# Tuning a nanobody against a cyanobacterial nucleotidyltransferase

The surface this nanobody covers is a patch of largely hydrophobic helices, bordered by loops and charged side chains. It belongs to a nucleotidyltransferase from Cyanobacteriota.

Target sequence: MSSRTWKLRVRDILIAIESIRQRTSGLTYEAFSKNETLVDSILYKYVVIGEAARQIPEEIQKLAPDVPWRLMNDIRNVIAHEYFQVRLDIVWQGIHEELPLLVEPLQHLLESEAED

Starting nanobody: QVQLQESGGGLVQAGGSLRLSCAASGRTAFINRVGWFRQAPGKEREFVATIDSIGGDTYYTDSVKGRFTISRDNAKNTVYLQMNSLKPDDTAVYYCAALYSLFDPDGPDPSYDYWGQGTQVTVSS

Modelled complex:
């Protein structure tokens, strides 16, 4: 039961990452940054990723040390509290250079089944 | 998550030049800015220069303006500090540091999240 719960949160992260990729595919930074509705939806997905990561137990996080768990948690907190000072250029860089790197470690975590 | 490695320090005569390098590795996508700091024996660590990780805007402490230039090579994920017209007072251990944030800092001297081990610069008279 507990392994099922944290696995759902890991899947939530993976789904959010894929949704971000699909929504930004083929765009330039300029097109992204000028589309308020898109920007808001992407920032919401960052919050979802951070909240899901926060709900994963620390003992499970330690099984995937390559995942920057603290960063994901910090991103959620920072976006929620300082929305008007958000650096969209850094958000954009994260979409293309950081979020894709999370996919393999998170998929490996789901496949480990060590807790089963 | 982020590892910083300084290089390029050494011994140089007054009036000479050195170029320091700060190579970043790991999960670097959320680095907001990179800064150089220095600490002379018996003194507190002081800010030298900073560069925005994406936009390239720079800021320098007054004592190095016109002599030091901070720059960035995106392809190598490396920040440089070109130090010209060096003075004995520039003698210190130089550290690079990275701010890890989605937000602009409130002031010019935020708390930086990741630090290198330092490289010694010695300027002889």
């Amino acid at each position: 039961m507990s392994s099922r719960t944290w696995k759902l949160r890991v899947r939530d992260i993976l789904i959010a990452i894929e949704s971000i990729r699909q929504r930004t595919s083929g765009l330039t930074y300029e097109a992204f940054s000028k589309n308020e509705t898109l920007v808001d939806s992407i920032l919401y997905k960052y919050v979802v990723i951070g909240e899901a990561a926060r709900q994963i137990p620390e003992e499970i996080q330690k099984l995937a040390p390559d995942v920057p768990w603290r960063l994901m948690n910090d991103i959620r907190n920072v976006i929620a509290h300082e929305y008007f000072q958000v650096r969209l250029d850094i958000v954009w860089q994260g979409i293309h250079e950081e979020l894709p790197l999370l996919v393999e470690p998170l998929q490996h975590l789901l496949e480990s089944e060590a807790e089963d | 998550q982020v590892q910083l490695q300084e290089s390029g320090g050494g011994l140089v005569q007054a009036g000479g030049s050195l170029r320091l390098s700060c190579a970043a590795s790991g999960r670097t996508a959320f680095i907001n800015r990179v800064g150089w700091f220095r600490q002379a024996p018996g003194k507190e660590r002081e800010f030298v220069a900073t560069i925005d990780s994406i936009g390239g805007d720079t800021y320098y402490t007054d004592s190095v303006k016109g002599r030091f230039t901070i720059s960035r090579d995106n392809a190598k994920n490396t920040v440089y500090l070109q130090m010209n017209s060096l003075k004995p007072d520039d003698t210190a251990v130089y550290y690079c540091a990275a701010l890890y944030s989605l937000f602009d800092p409130d002031g010019p001297d935020p708390s930086y999240d990741y630090w290198g081990q330092g490289t010694q610069v010695t300027v002889s008279s």

Every structure and binding effect here is computed, not measured. Numbering is sequential along each chain rather than by an antibody scheme. A script picks the mutations, and each variant is compared with the working design, the best nanobody so far.

## Y100N + L102M

In the CDR3 loop, Y100 rests on target L71, while L102 meets target I75, I90 and V91 and shares a backbone hydrogen bond with target R87. Can asparagine and methionine stand in?

Result: Computed binding goes down sharply, with no reliable pose. Weakened hydrophobic packing is a plausible cause.

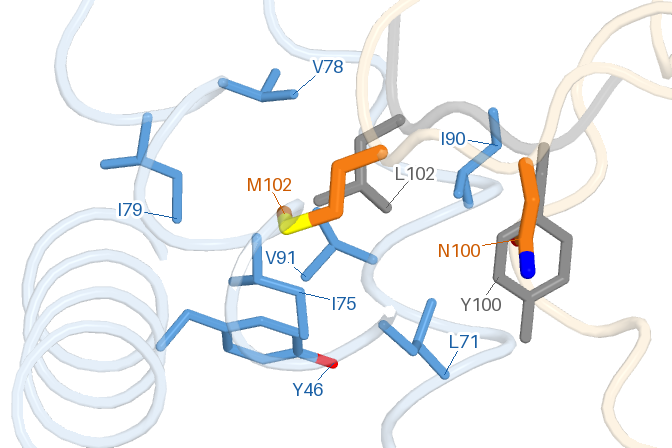
Y100N and L102M near target L71, I75 and V91, with old side chains gray, new ones orange and target residues blue. These views use one predicted model apiece and draw its polar contacts as dashes; the text counts only contacts that most of the models share.

## R33Y + D52P + D106W

R33 in CDR1 sits near the like-charged target R87, which forms a salt bridge with D52 in CDR2. D106 in CDR3 grazes target Q85. What happens without these three binder charges?

Result: The variant ranks far lower and cannot be placed confidently. Losing the bridge may outweigh any relief from repulsion.

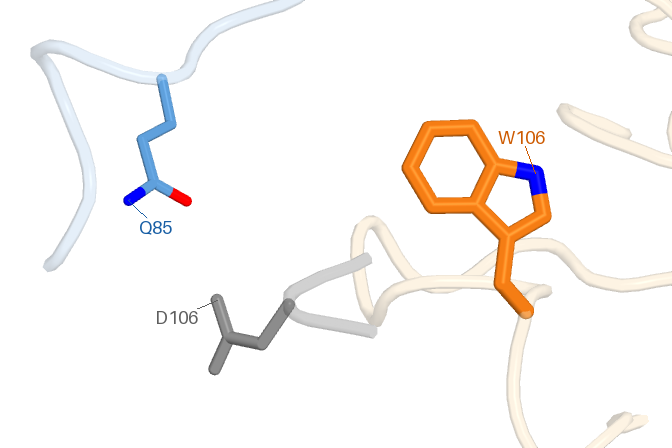
D106W near target Q85, overlaid on the earlier pose.

## F30Y + I54L

F30 in CDR1 nestles among target Y46, L71, I75, I90, G94 and E98. I54 in CDR2 lies against target D89 and I90. What do an added hydroxyl and a shifted branch do?

Result: The pair is predicted to be advantageous and enters the working design. Y30 hydrogen-bonds to target Y46 and keeps its neighbors except I75, while L54 touches the same residues as before. The new bond may explain the gain, though neither mutation is tested alone.

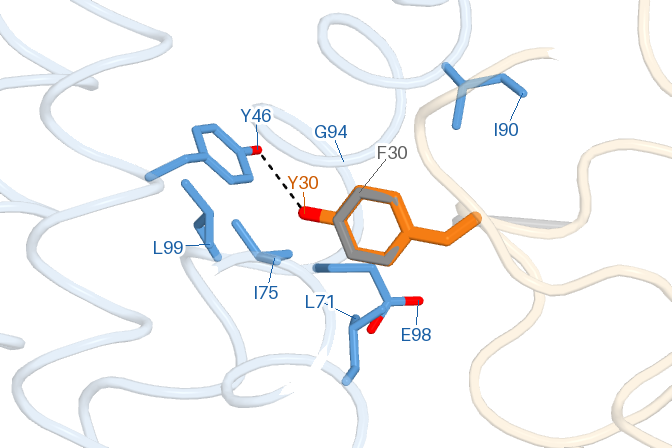
F30Y among target Y46, L71, I90 and E98.

## Y100S + F103S + P105E

Within CDR3, Y100 contacts target L71, F103 covers target V78 and V86, and P105 skims target F84. How does a more polar loop fare?

Result: It comes out far behind in the prediction, without a dependable pose. The serines probably leave hydrophobic surface uncovered.

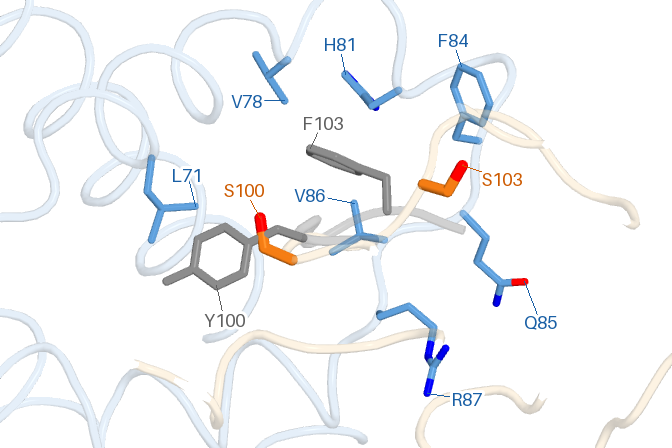
Y100S and F103S near target L71, V78 and V86, overlaid on the earlier pose.

## Y100H + S101D + P105R

Alongside Y100 on target L71, S101 and P105 lightly brush target I90 and F84, respectively. Does CDR3 accept a histidine and two new charges?

Result: By the model, this variant is much less likely to bind, and its placement is uncertain. Polar groups may suit these greasy neighbors poorly.

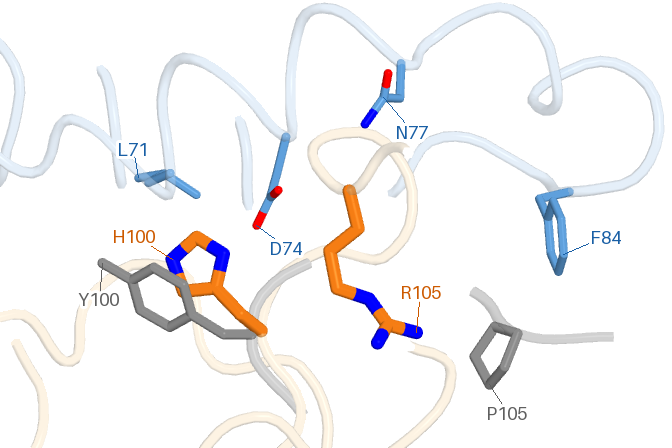
Y100H and P105R near target L71, D74 and F84, overlaid on the earlier pose.

## Y100F + L102K

Y100 leans on target L71, and L102 now sits against target Y46, I75 and V91. What if the first loses its hydroxyl and the second becomes lysine?

Result: The change is predicted to be severely damaging, and no trustworthy pose emerges. Burying a charge at 102 is the likelier problem.

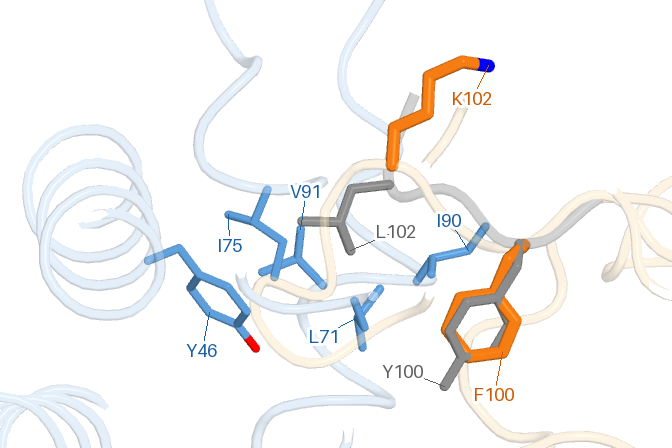
Y100F and L102K near target L71, I75 and V91, overlaid on the earlier pose.

## S101P + D113G

In CDR3, S101 just reaches target I90, and D113 forms a salt bridge with target R70. Can proline and glycine take their places?

Result: The pair ranks much lower, with no settled pose. Glycine cannot keep the bridge, and either mutation could reshape the loop.

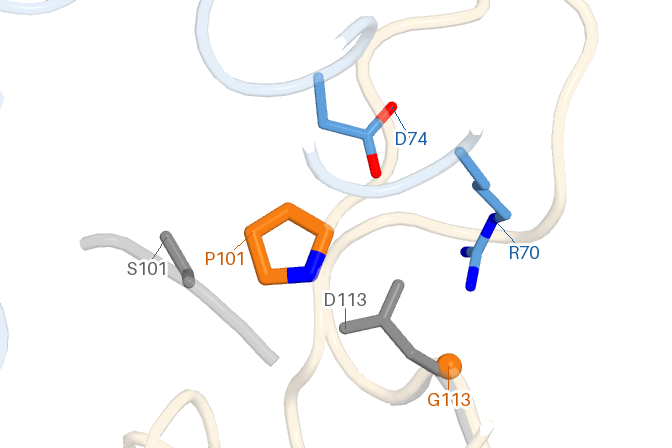
S101P and D113G with target R70 and D74, overlaid on the earlier pose.

## Y30I + N32W + F103I

Y30 bonds to target Y46, its CDR1 neighbor N32 touches target I90, and F103 contacts target V78 and V86. What does redistributing their bulk do?

Result: Computed binding falls steeply, leaving the pose unclear. Isoleucine cannot make the Y30 hydrogen bond, and tryptophan may crowd the interface.

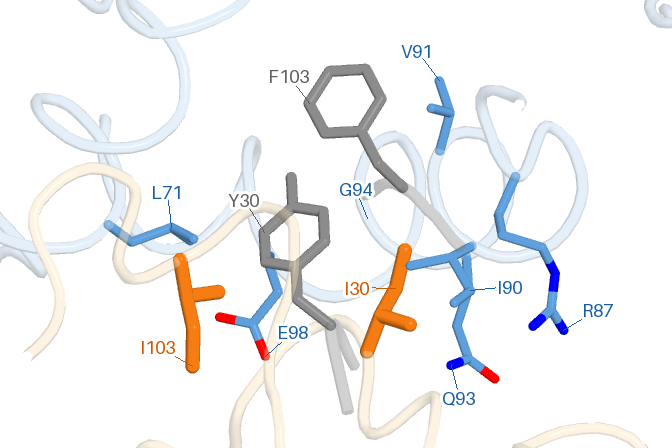
Y30I and F103I near target L71, R87 and I90, overlaid on the earlier pose.

## R27K + Y30H

R27 in CDR1 pairs with target E98, touches target L101 and hydrogen-bonds to the backbone of target D66. Y30 fills the pocket beside target Y46. Are related side chains interchangeable here?

Result: The variant lands far behind in the prediction and lacks a convincing pose. Lysine may miss arginine's hydrogen-bond geometry, and histidine may underfill the pocket.

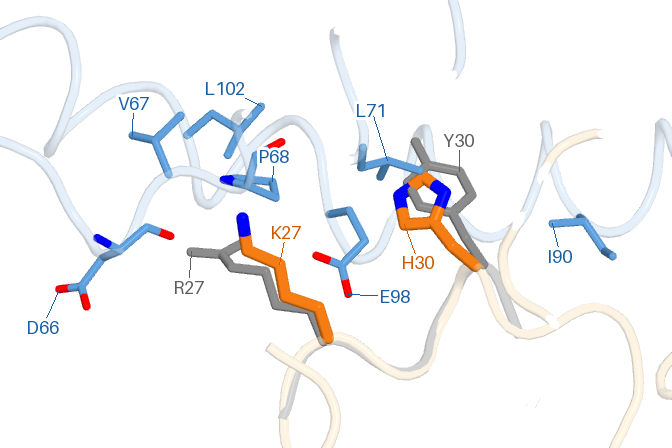
R27K and Y30H near target D66, L71 and E98, overlaid on the earlier pose.

## L54F + G55S

In CDR2, L54 rests on target D89 and I90, while G55 grazes target R87. How do larger residues fare?

Result: They rank far lower, and the model cannot place the binder reliably. The rigid ring may fit poorly, but the cause is unresolved.

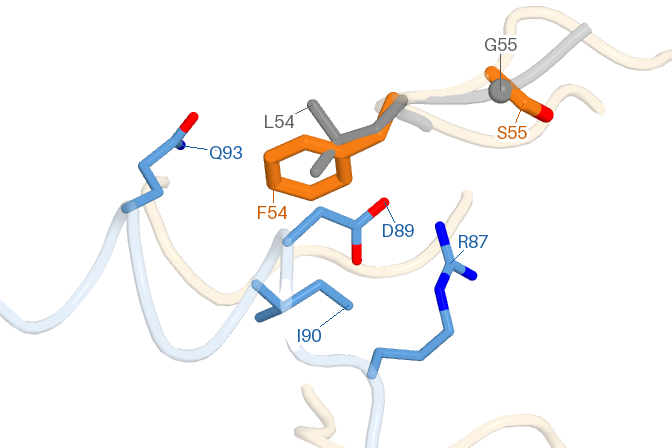
L54F and G55S beside target R87, D89 and I90.

## Y30W + P105L

Y30 bonds to target Y46 and touches target L71, while P105 skims target F84. What comes of a bigger ring and a leucine?

Result: Computed binding goes down a long way. W30 reaches target I75 and L99 but loses the L71 contact and the hydrogen bond, and L105 finds no lasting partner. The pocket may prefer tyrosine, or CDR3 may miss proline's stiffness.

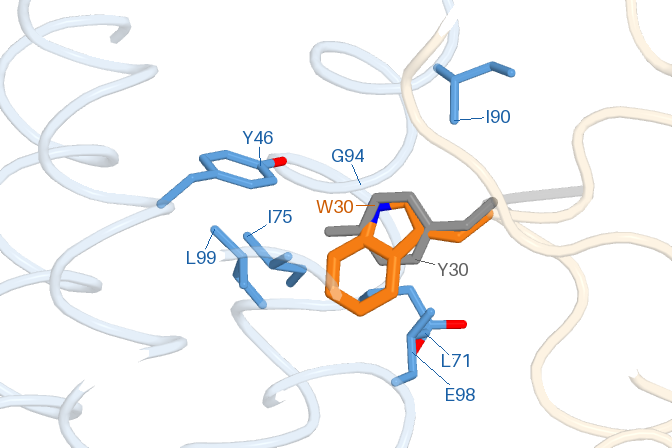
Y30W among target Y46, L71, I75 and L99.

## T28G + N32G + G55A

T28 in CDR1 brushes target E98, N32 contacts target I90, and G55 lies at the edge of target R87. What follows from adding two glycines and removing another?

Result: Binding is much less likely, by the model, and no clear pose appears. The glycines may loosen CDR1 on both sides of Y30.

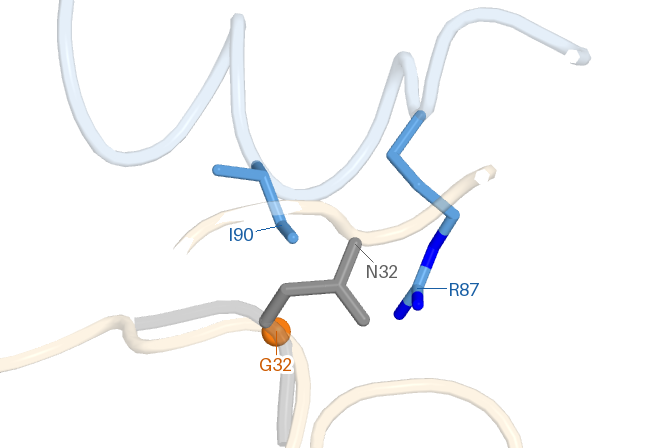
N32G near target R87 and I90, overlaid on the earlier pose.

## G55T + Y100F + F103R

G55 grazes target R87, Y100 meets target L71, and F103 covers target V78 and V86. How do threonine, phenylalanine and arginine compare?

Result: This variant comes out far ahead in the prediction, and all three mutations join the working design. R103 still lies along target V78, and adds a salt bridge to target E82 and a hydrogen bond to target Q85. F100 retains target L71, while T55 makes only glancing contacts.

Arginine's greasy stem and charged tip plausibly drive the gain, although its effect is not isolated. The presence of F100 here also points to L102K as the earlier liability.

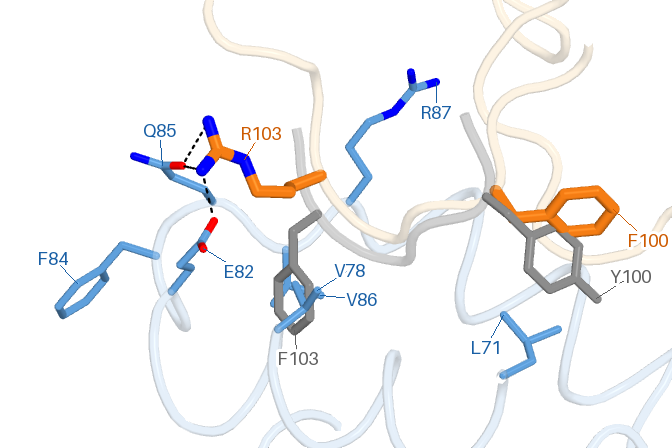
Y100F and F103R with target L71, V78, E82 and Q85.

## R33M + L54M + D104S

R33 sits near target R87, which forms a salt bridge with D104 in CDR3. L54 contacts target D89 and I90. What if both binder charges go and the leucine becomes methionine?

Result: The combination is predicted to be strongly damaging. M33 has no stable contact, and M54 trades target I90 for Q93. S104 gains a backbone hydrogen bond with target Q85, and binder N32 bonds to target R87. These gains apparently cannot offset the lost bridge and altered packing.

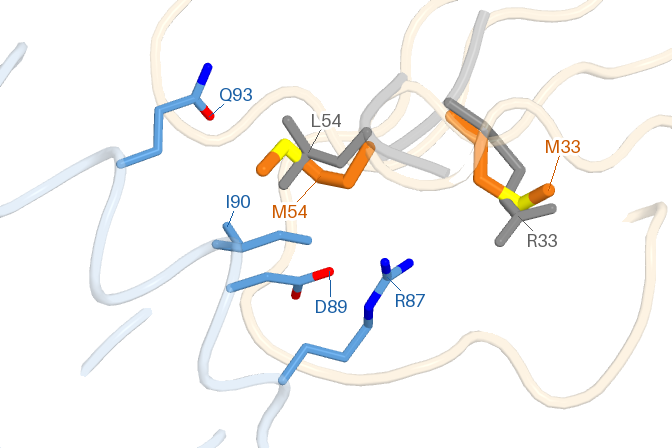
R33M and L54M near target R87, D89, I90 and Q93.

## S53W + S111K

Neither S53 in CDR2 nor S111 in CDR3 touches the target consistently. Does changing them matter?

Result: The variant ranks higher and becomes the working design. W53 only brushes target Q93, K111 has no steady partner, and Y30 loses a backbone hydrogen bond to target Q93. The contacts do not explain the gain.

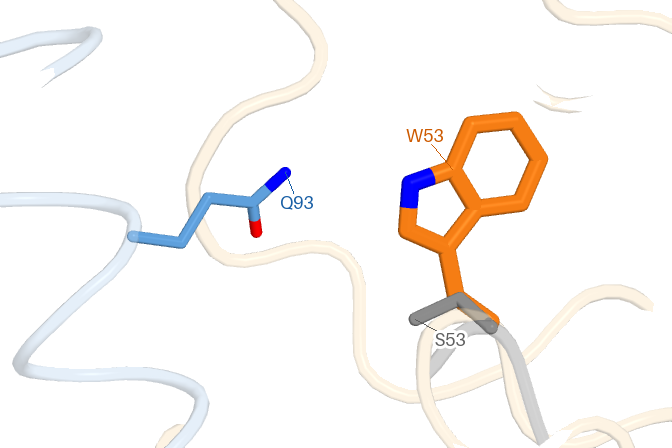
S53W beside target Q93.

## D52G + T55D

D52 forms a salt bridge with target R87, while T55 lightly touches target R87 and D89. Can the acid move along CDR2?

Result: Computed binding drops substantially. D55 does bridge to target R87, but G52 makes no lasting contact and binder R27 loses target L101. The acid's position seems to matter, or glycine may unsettle the loop.

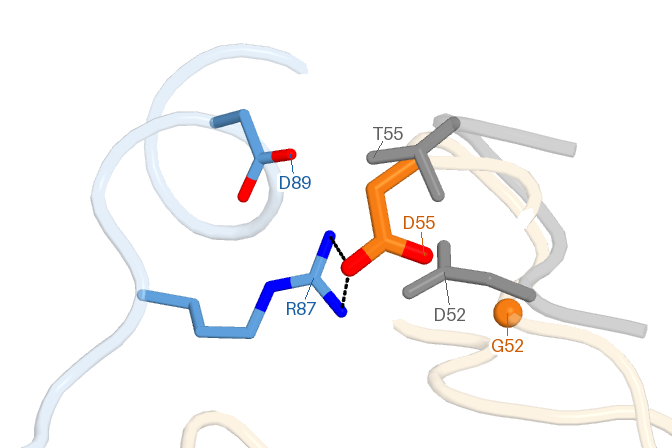
D52G and T55D near target R87 and D89.

## What this target wants from a binder

The best design carries F30Y + S53W + I54L + G55T + Y100F + F103R + S111K and ranks far above the start, with a confidently predicted interface.

Final nanobody: QVQLQESGGGLVQAGGSLRLSCAASGRTAYINRVGWFRQAPGKEREFVATIDWLTGDTYYTDSVKGRFTISRDNAKNTVYLQMNSLKPDDTAVYYCAALFSLRDPDGPDPKYDYWGQGTQVTVSS

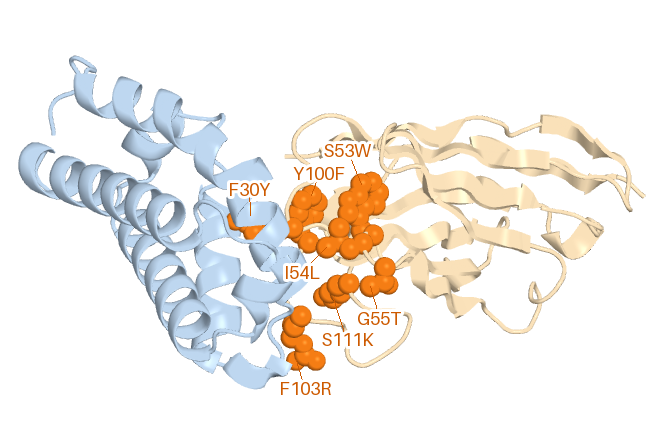
The final complex, with the target pale blue, the binder pale orange and side chains that differ from the start as orange spheres.

The predictions favor a hydrophobic center: tyrosine at binder position 30 bonding to target Y46, a phenyl ring at 100 over target L71, and leucine at 102 among target I75, I79 and V91. Binder N32 and L54 help cover target I90.

Around that center, they favor matched charges: binder R27 with target E98, binder R103 with target E82, and binder D52 and D104 with target R87.

They disfavor variants that put polar residues at 100, charge at 102, extra glycines in CDR1, or isoleucine, histidine or tryptophan at 30, as well as those that remove the acids at 52, 104 or 113. Because every variant combines mutations, each of these single-position preferences remains an inference.